# Minibinder variants against a mycobacterial DUF3303 protein

The target is a DUF3303 domain-containing protein from Mycobacterium.

Target sequence: MTKSAQALVCFLVEWYQGGPIGLSADDAAVHLLRAASASERLGEPVDLVLVLTMPADSTLFAVFTSADVEAVIHACQRAGWPADRITADVQPWLPAGNPCDGAAVR

Starting binder: QIQIFLRNKSPSVVVALALIFRRRLSGSMSSRRRKIFLKILAALAKAFFGDDDVDPEEFVRRVLAEQ

In silico complex, binder last:
């Protein structure tokens, strides 16, 4: 059994300044999806889950999944949007299921 | 006005989001940042459940209870 590739982590990325501030959620998502595609081709896969923008509060959030925080950091840097804060949750996160489904490796 | 782009809302994604936002809210942050996060949780509750009546802490609790 070699399911170690299933060690995906959820990362909340926060921006409070810089280029992403003021963009619509759709425009920011397009930009971040392009960055994620580039990261995947470079062998550092990340997957964009969510973008939230609050233009009146000068705030952008994105959530990524990845095996490695460095992949998320690099994707944001390649987008030209270095993250102001990244918060990780180390819960088991599997594309094939979650722990409450009973599909986890047992 | 909060704008949302959501690519994946499978149950495991919803659980992960609930856990990561709970962790962030449990940590140190200014009252201004906390207010922003609470607005986000309300918007997510509406997007995921169609219910804009759920406060942010109830959203997290409800998601985790459904595990």
């Amino acid at each position: 059994m070699t399911k170690s590739a299933q060690a995906l982590v959820c990362f909340l990325v926060e921006w409070y300044q810089g280029g992403p501030i003021g963009l619509s959620a759709d425009d920011a998502a397009v930009h971040l999806l392009r960055a994620a595609s580039a990261s995947e081709r470079l062998g550092e896969p990340v997957d964009l889950v969510l973008v939230l923008t609050m233009p009146a509060d000068s705030t952008l959030f994105a959530v990524f999944t990845s095996a490695d925080v460095e992949a998320v950091i690099h994707a944001c840097q390649r987008a030209g949007w270095p993250a102001d804060r990244i918060t990780a949750d180390v819960q088991p996160w599997l594309p094939a299921g979650n722990p409450c489904d009973g599909a986890a490796v047992r | 006005q909060i704008q949302i782009f959501l690519r994946n809302k499978s149950p495991s994604v919803v659980v992960a989001l609930a856990l990561i936002f709970r962790r962030r809210l449990s940590g140190s942050m200014s009252s201004r940042r906390r207010k922003i996060f609470l607005k986000i949780l309300a918007a997510l509750a509406k997007a995921f459940f169609g219910d804009d009546d759920v406060d942010p802490e109830e959203f997290v609790r409800r998601v985790l209870a459904e595990q």

All structures and all judgments of binding here are computed, not measured.

## 1. Phe5 to Ile, Arg24 to Tyr

Phe5, in the binder's strand, rests on target Ala25, Ala29 and Val51. Arg24, in its first helix, forms a salt bridge with target Glu14. The pair is flagged for a predicted affinity loss, so the starting design remains the incumbent. No reliable binding arrangement emerges, and neither replacement can be blamed alone.

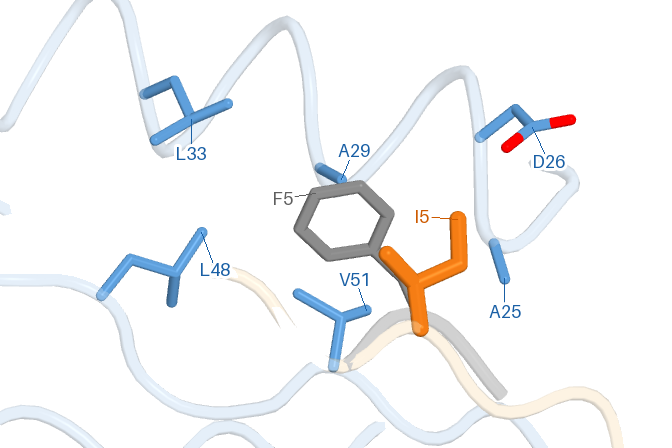
Phe5 to Ile near target Ala25, Ala29 and Val51, with the old side chain gray, the new one orange and target residues blue. Dashes in these pictures mark polar contacts in a single prediction; the text counts only contacts that most of the models share.

## 2. Val13 to Thr

Val13, in the binder's first helix, touches target Val49 and Trp93. Predicted affinity goes up, and this variant becomes the incumbent. Thr13 only grazes target Val49 and Leu94, while binder Leu17 and Phe21 reach target Val49 and Leu50, respectively. The benefit may come from the helix settling differently.

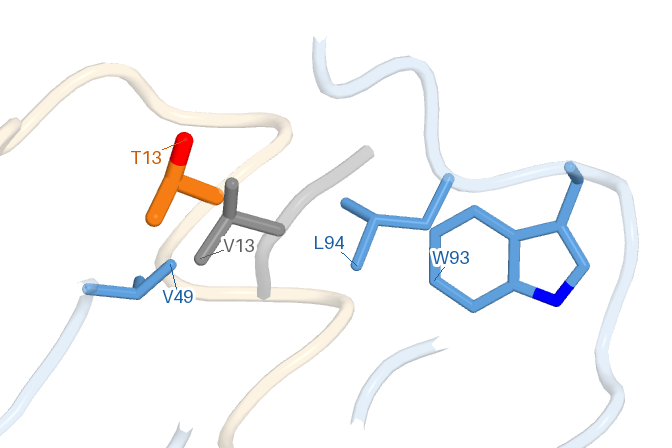
Val13 to Thr beside target Val49, Trp93 and Leu94.

## 3. Ile4 to Tyr

Ile4, in the binder's strand, lies against target Leu52. One would expect the variant to bind about as tightly as the incumbent, which stays. Tyrosine keeps the same partner, so its ring apparently adds little.

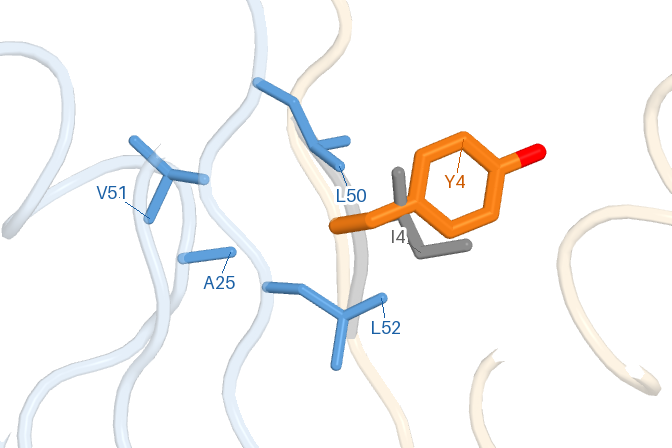
Ile4 to Tyr near target Leu50 and Leu52.

## 4. Ile40 to Ala

Ile40, in the binder's second helix, meets target Leu52, Met54 and Phe61. The alanine variant is a far stronger predicted hit and becomes the incumbent. Ala40 still touches target Leu52 and Phe61, and binder Gln3 gains a hydrogen bond to target Thr53. Isoleucine probably crowded this hydrophobic patch, whereas small, helix-friendly alanine may allow a closer fit.

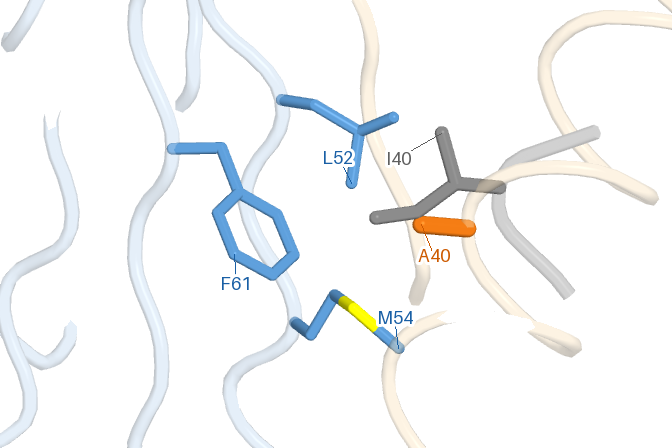
Ile40 to Ala facing target Leu52, Met54 and Phe61.

## 5. Phe37 to Lys, Ala40 to Trp

In the binder's second helix, Phe37 covers target Leu12, Glu14 and Phe61, and Ala40 touches target Leu52 and Phe61. The variant is predicted to perform far worse than the incumbent and is dropped. Its placement on the target is uncertain. Tryptophan may overfill the space and lysine may bury a charge, but their effects cannot be separated.

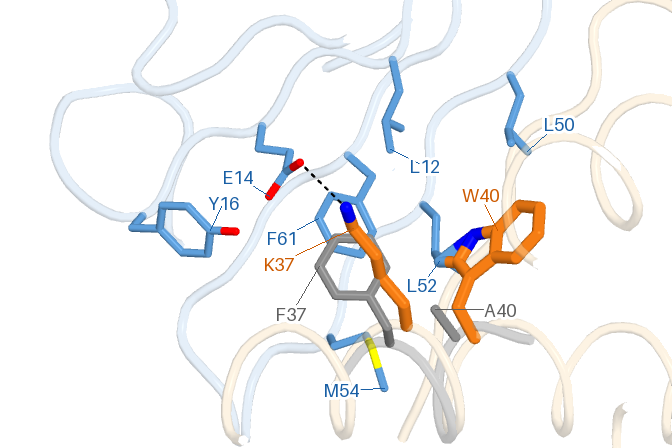
Ala40 to Trp and Phe37 to Lys near target Leu12, Glu14, Leu52 and Phe61.

## 6. Leu17 to Tyr

Leu17, in the binder's first helix, nestles against target Val49, Leu50 and Val63. The prediction flags an affinity loss, and leucine stays. Tyr17 hydrogen-bonds to the backbone of target Val49 but loses Val63. The new bond seemingly cannot repay the poorer hydrophobic fit.

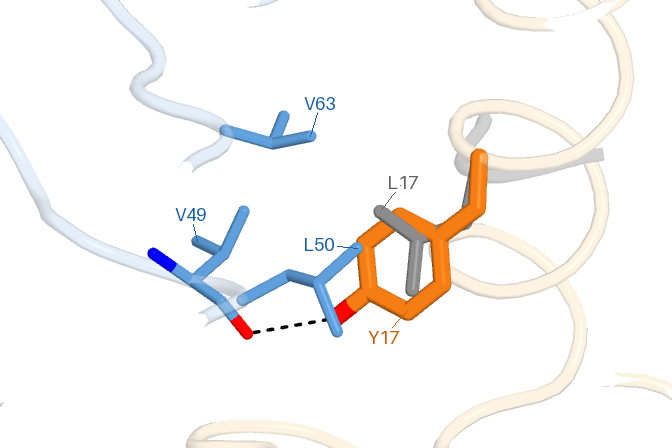
Leu17 to Tyr among target Val49, Leu50 and Val63.

## 7. Phe37 to Ala, Leu44 to Glu

Binder Phe37 lies over target Leu12, Glu14 and Phe61, while Leu44, further along the helix, contacts target Leu50 and Leu52. Predicted affinity falls steeply, so the incumbent stands. The binder shifts, with Ala37 just brushing target Met54 and Glu44 finding no lasting partner. Removing both hydrophobic side chains likely unseats the helix.

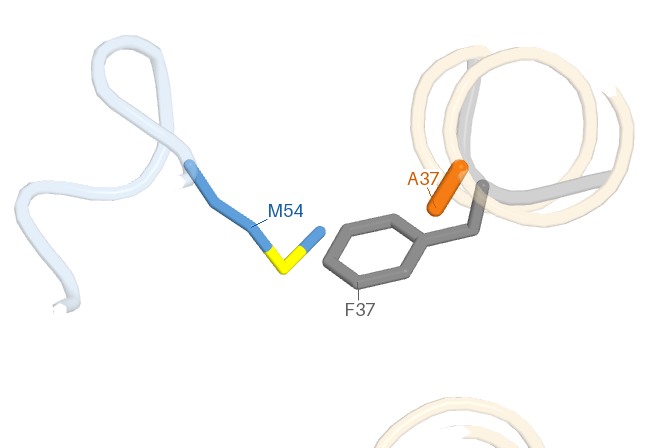
Phe37 to Ala near target Met54, with the old binder overlaid on the new pose.

## 8. Gln3 to Ser, Leu44 to Ile

Gln3, in the binder's strand, touches target Ser24 and hydrogen-bonds with Ala25 and Thr53. Binder Leu44 rests on target Leu50 and Leu52. The variant would be expected to bind just as tightly and is not adopted. Ser3 still bonds to both partners and Ile44 keeps target Leu52, plausibly preserving what matters.

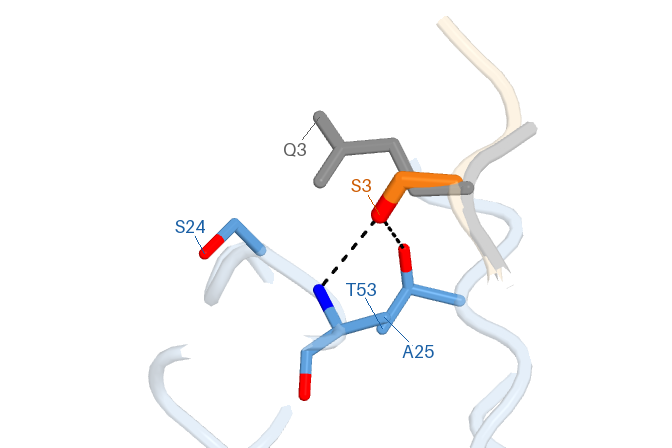
Gln3 to Ser beside target Ser24, Ala25 and Thr53.

## 9. Phe5 to Val

Binder Phe5 now touches target Ala25, Ala29, Leu48 and Val51. The valine variant is a comparable predicted hit, leaving the incumbent in place. Val5 contacts target Ala25, Asp26 and Ala29 and retains the backbone hydrogen bond with Val51. Strand pairing may matter more here than the ring.

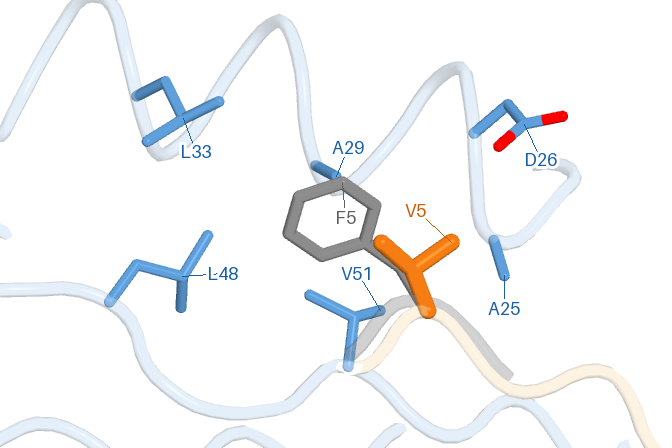
Phe5 to Val near target Ala25, Asp26, Ala29 and Val51.

## 10. Ile2 to Leu

Ile2, just before the binder's strand, leans on target Leu52 and Met54. Modelled performance is on par with the incumbent, which is retained. Leucine, similar in size and hydrophobicity, keeps both contacts.

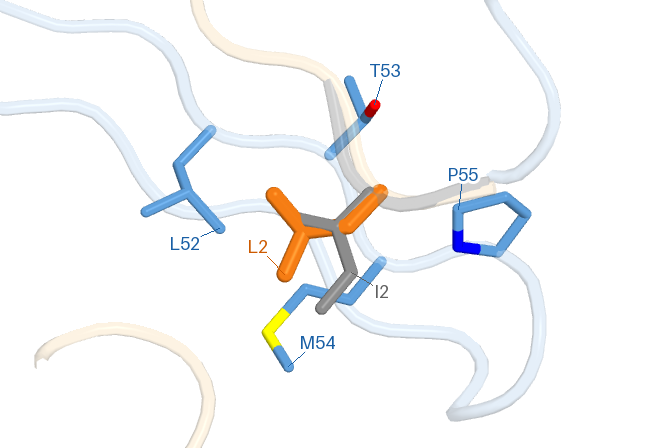
Ile2 to Leu beside target Leu52 and Met54.

## 11. Ala40 to Pro

Binder Ala40 sits against target Leu52 and Phe61. A large predicted affinity loss is flagged, and alanine stays. Pro40 keeps both partners and adds target Met54, although binder Ile36 loses target Phe61. Proline cannot donate a backbone hydrogen bond, so it probably disturbs the helix.

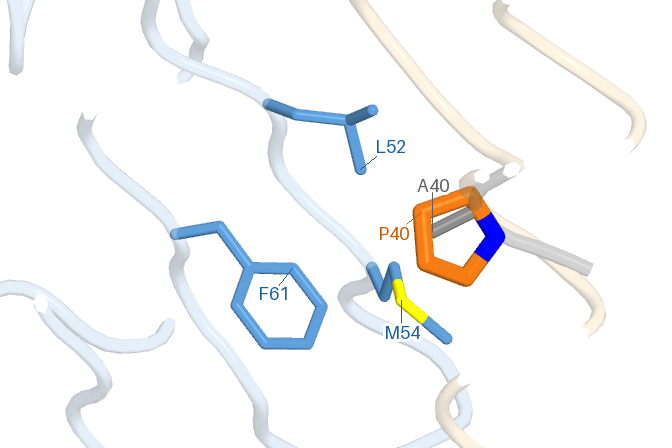
Ala40 to Pro facing target Leu52, Met54 and Phe61.

## 12. Phe37 to Arg, Leu44 to Asn

Binder Phe37 contacts target Leu12, Glu14 and Phe61, and binder Leu44 contacts target Leu50 and Leu52. Predicted affinity drops sharply, and the variant is set aside. No dependable pose is found. Two polar replacements likely leave this helix a poor match for the hydrophobic sheet.

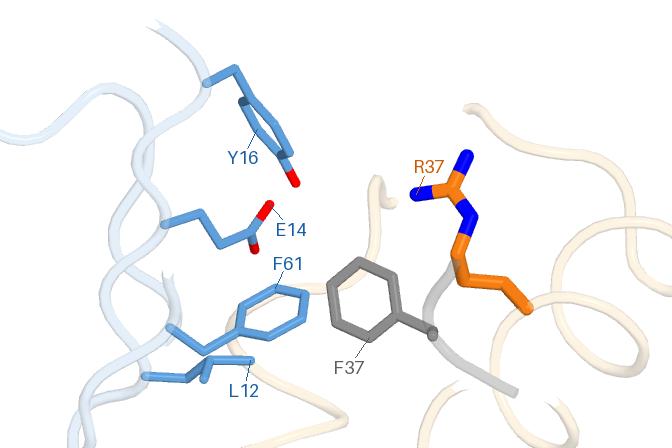
Phe37 to Arg near target Leu12, Glu14 and Phe61, with the variant overlaid on the earlier pose.

## 13. Phe37 to Arg

Binder Phe37, over target Leu12, Glu14 and Phe61, is now replaced alone. One would expect weaker binding than for the incumbent, which stays. Arg37 forms a salt bridge with target Glu14 and a hydrogen bond with Thr87, but binder Arg24 loses its own bridge to Glu14. The arginines appear to compete. The milder loss suggests that Asn44 contributed to the previous result.

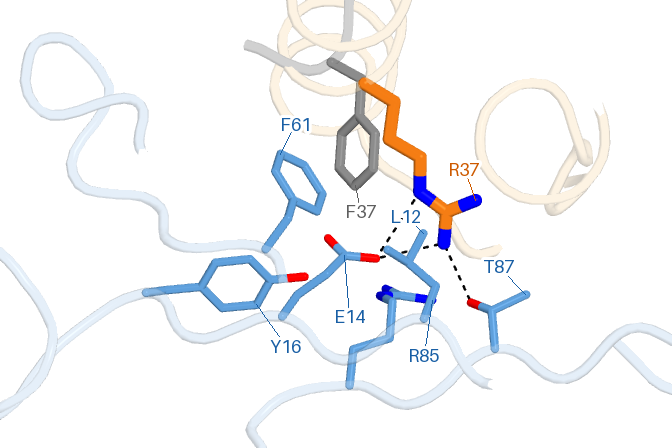
Phe37 to Arg among target Glu14, Phe61, Arg85 and Thr87.

## 14. Arg7 to Val

Arg7, in the loop after the binder's strand, touches target Val49 and shares a backbone hydrogen bond with it. The variant is predicted to be a comparable hit and is not kept. Val7 preserves those contacts and adds target Leu48, so the charge seems dispensable.

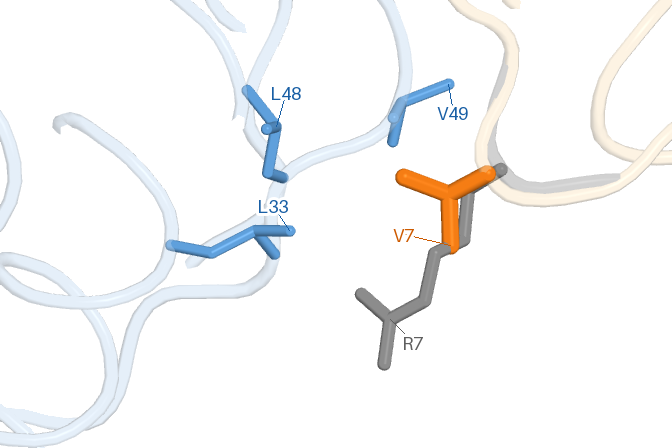
Arg7 to Val beside target Leu48 and Val49.

## 15. Ile2 to Val, Phe37 to Gln

Binder Ile2 touches target Leu52 and Met54, while binder Phe37 covers target Leu12, Glu14 and Phe61. The variant is predicted to perform about as well as the incumbent, which remains. Val2 keeps target Leu52. Gln37 keeps target Phe61 and hydrogen-bonds to Glu14, suggesting that a neutral polar side chain can serve here.

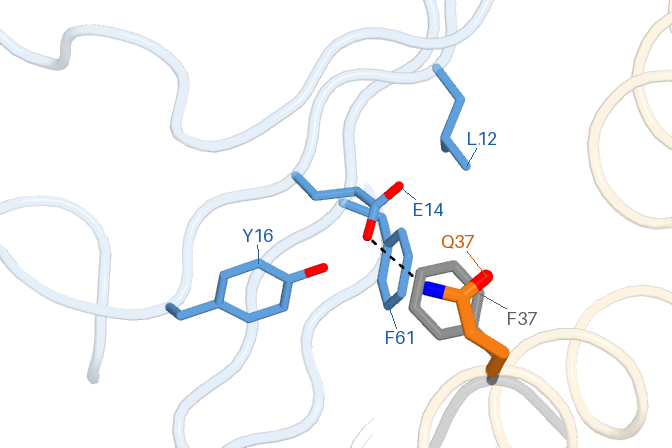
Phe37 to Gln near target Leu12, Glu14 and Phe61.

## 16. Arg7 to Pro, Ser12 to Glu

Binder Arg7 pairs through its backbone with target Val49, while Ser12, in the first helix, has no persistent target contact. The pair is flagged for a predicted affinity gain and enters the incumbent. Pro7 gives up the hydrogen bond and only skims target Leu48 and Val49, while Glu12 reaches target Pro99. A stiffer loop or the added contact could help, but neither replacement is tested alone.

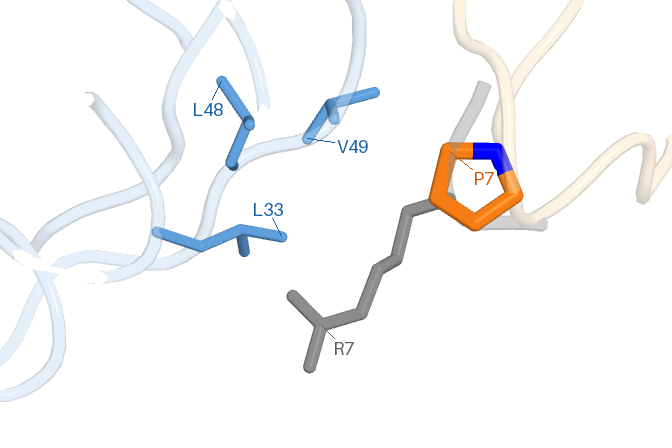
Arg7 to Pro near target Leu33, Leu48 and Val49.

## 17. Ile2 to Thr

Binder Ile2 rests on target Leu52 and Met54. Predicted affinity stays about the same, and so does the incumbent. Thr2 touches only target Leu52, suggesting that this contact with Met54 contributes little.

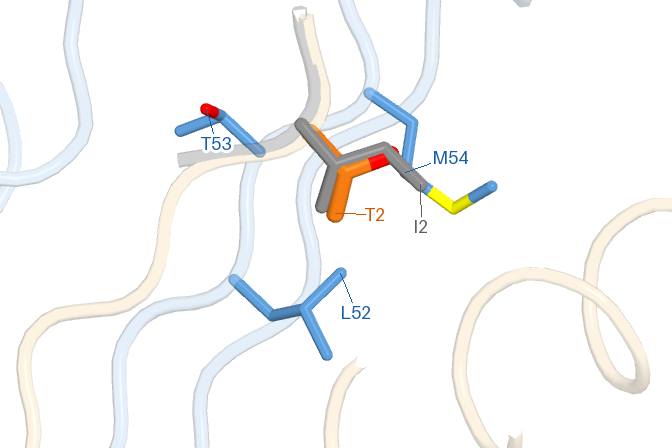
Ile2 to Thr near target Leu52, Thr53 and Met54.

## 18. Gln1 to Ser, Phe5 to Trp

Binder Gln1 lightly brushes target Thr53, Pro55 and Ala56. Binder Phe5 contacts target Ala25, Ala29, Leu33, Leu48 and Val51. One would expect binding similar to the incumbent's, and neither replacement is kept. Ser1 remains peripheral, while Trp5 additionally reaches target Val49 and Leu50. The extra contact brings no evident benefit.

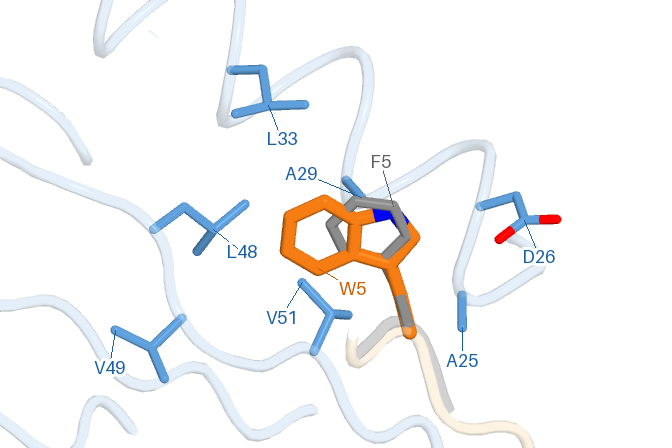
Phe5 to Trp among target Ala29, Leu33, Leu48 and Val51.

## What the predictions favor

The best design, from variant 16, carries Val13 to Thr, Ile40 to Ala, Arg7 to Pro and Ser12 to Glu. It is predicted to bind far better than the start, with a confidently modelled interface.

Final binder: QIQIFLPNKSPETVVALALIFRRRLSGSMSSRRRKIFLKALAALAKAFFGDDDVDPEEFVRRVLAEQ

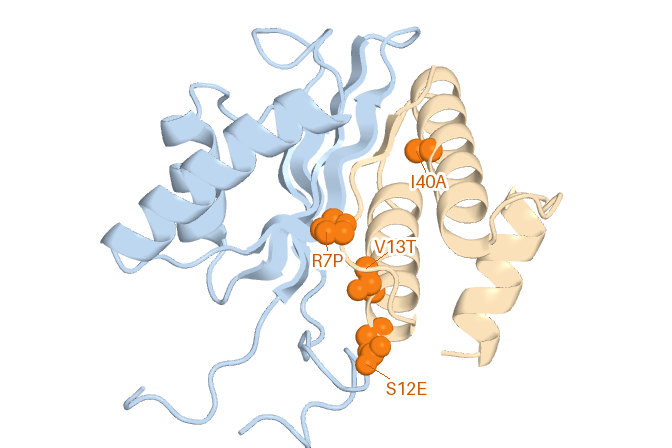
The final complex, with the target pale blue, the binder pale orange and side chains that differ from the start as orange spheres.

The predictions favor a binder strand paired with target Val51 and Thr53, with two helices covering the hydrophobic sheet. Binder positions 2 to 5 tolerate varied side chains while that pairing holds. Thr13 and the combination of Pro7 and Glu12 are favored nearby.

In the binder's first helix, leucine suits position 17, against target Val49, Leu50 and Val63. Ile20, never varied, lies on target Cys10 and Leu12, and Arg24 pairs with target Glu14. In the second helix, position 40 favors small alanine against target Leu52 and Phe61, position 44 an aliphatic side chain, and position 37 phenylalanine or possibly glutamine.

The predictions argue against tyrosine at binder position 17, bulk or proline at 40, positive charge at 37, and removing the hydrophobic side chains at 37 and 44 together.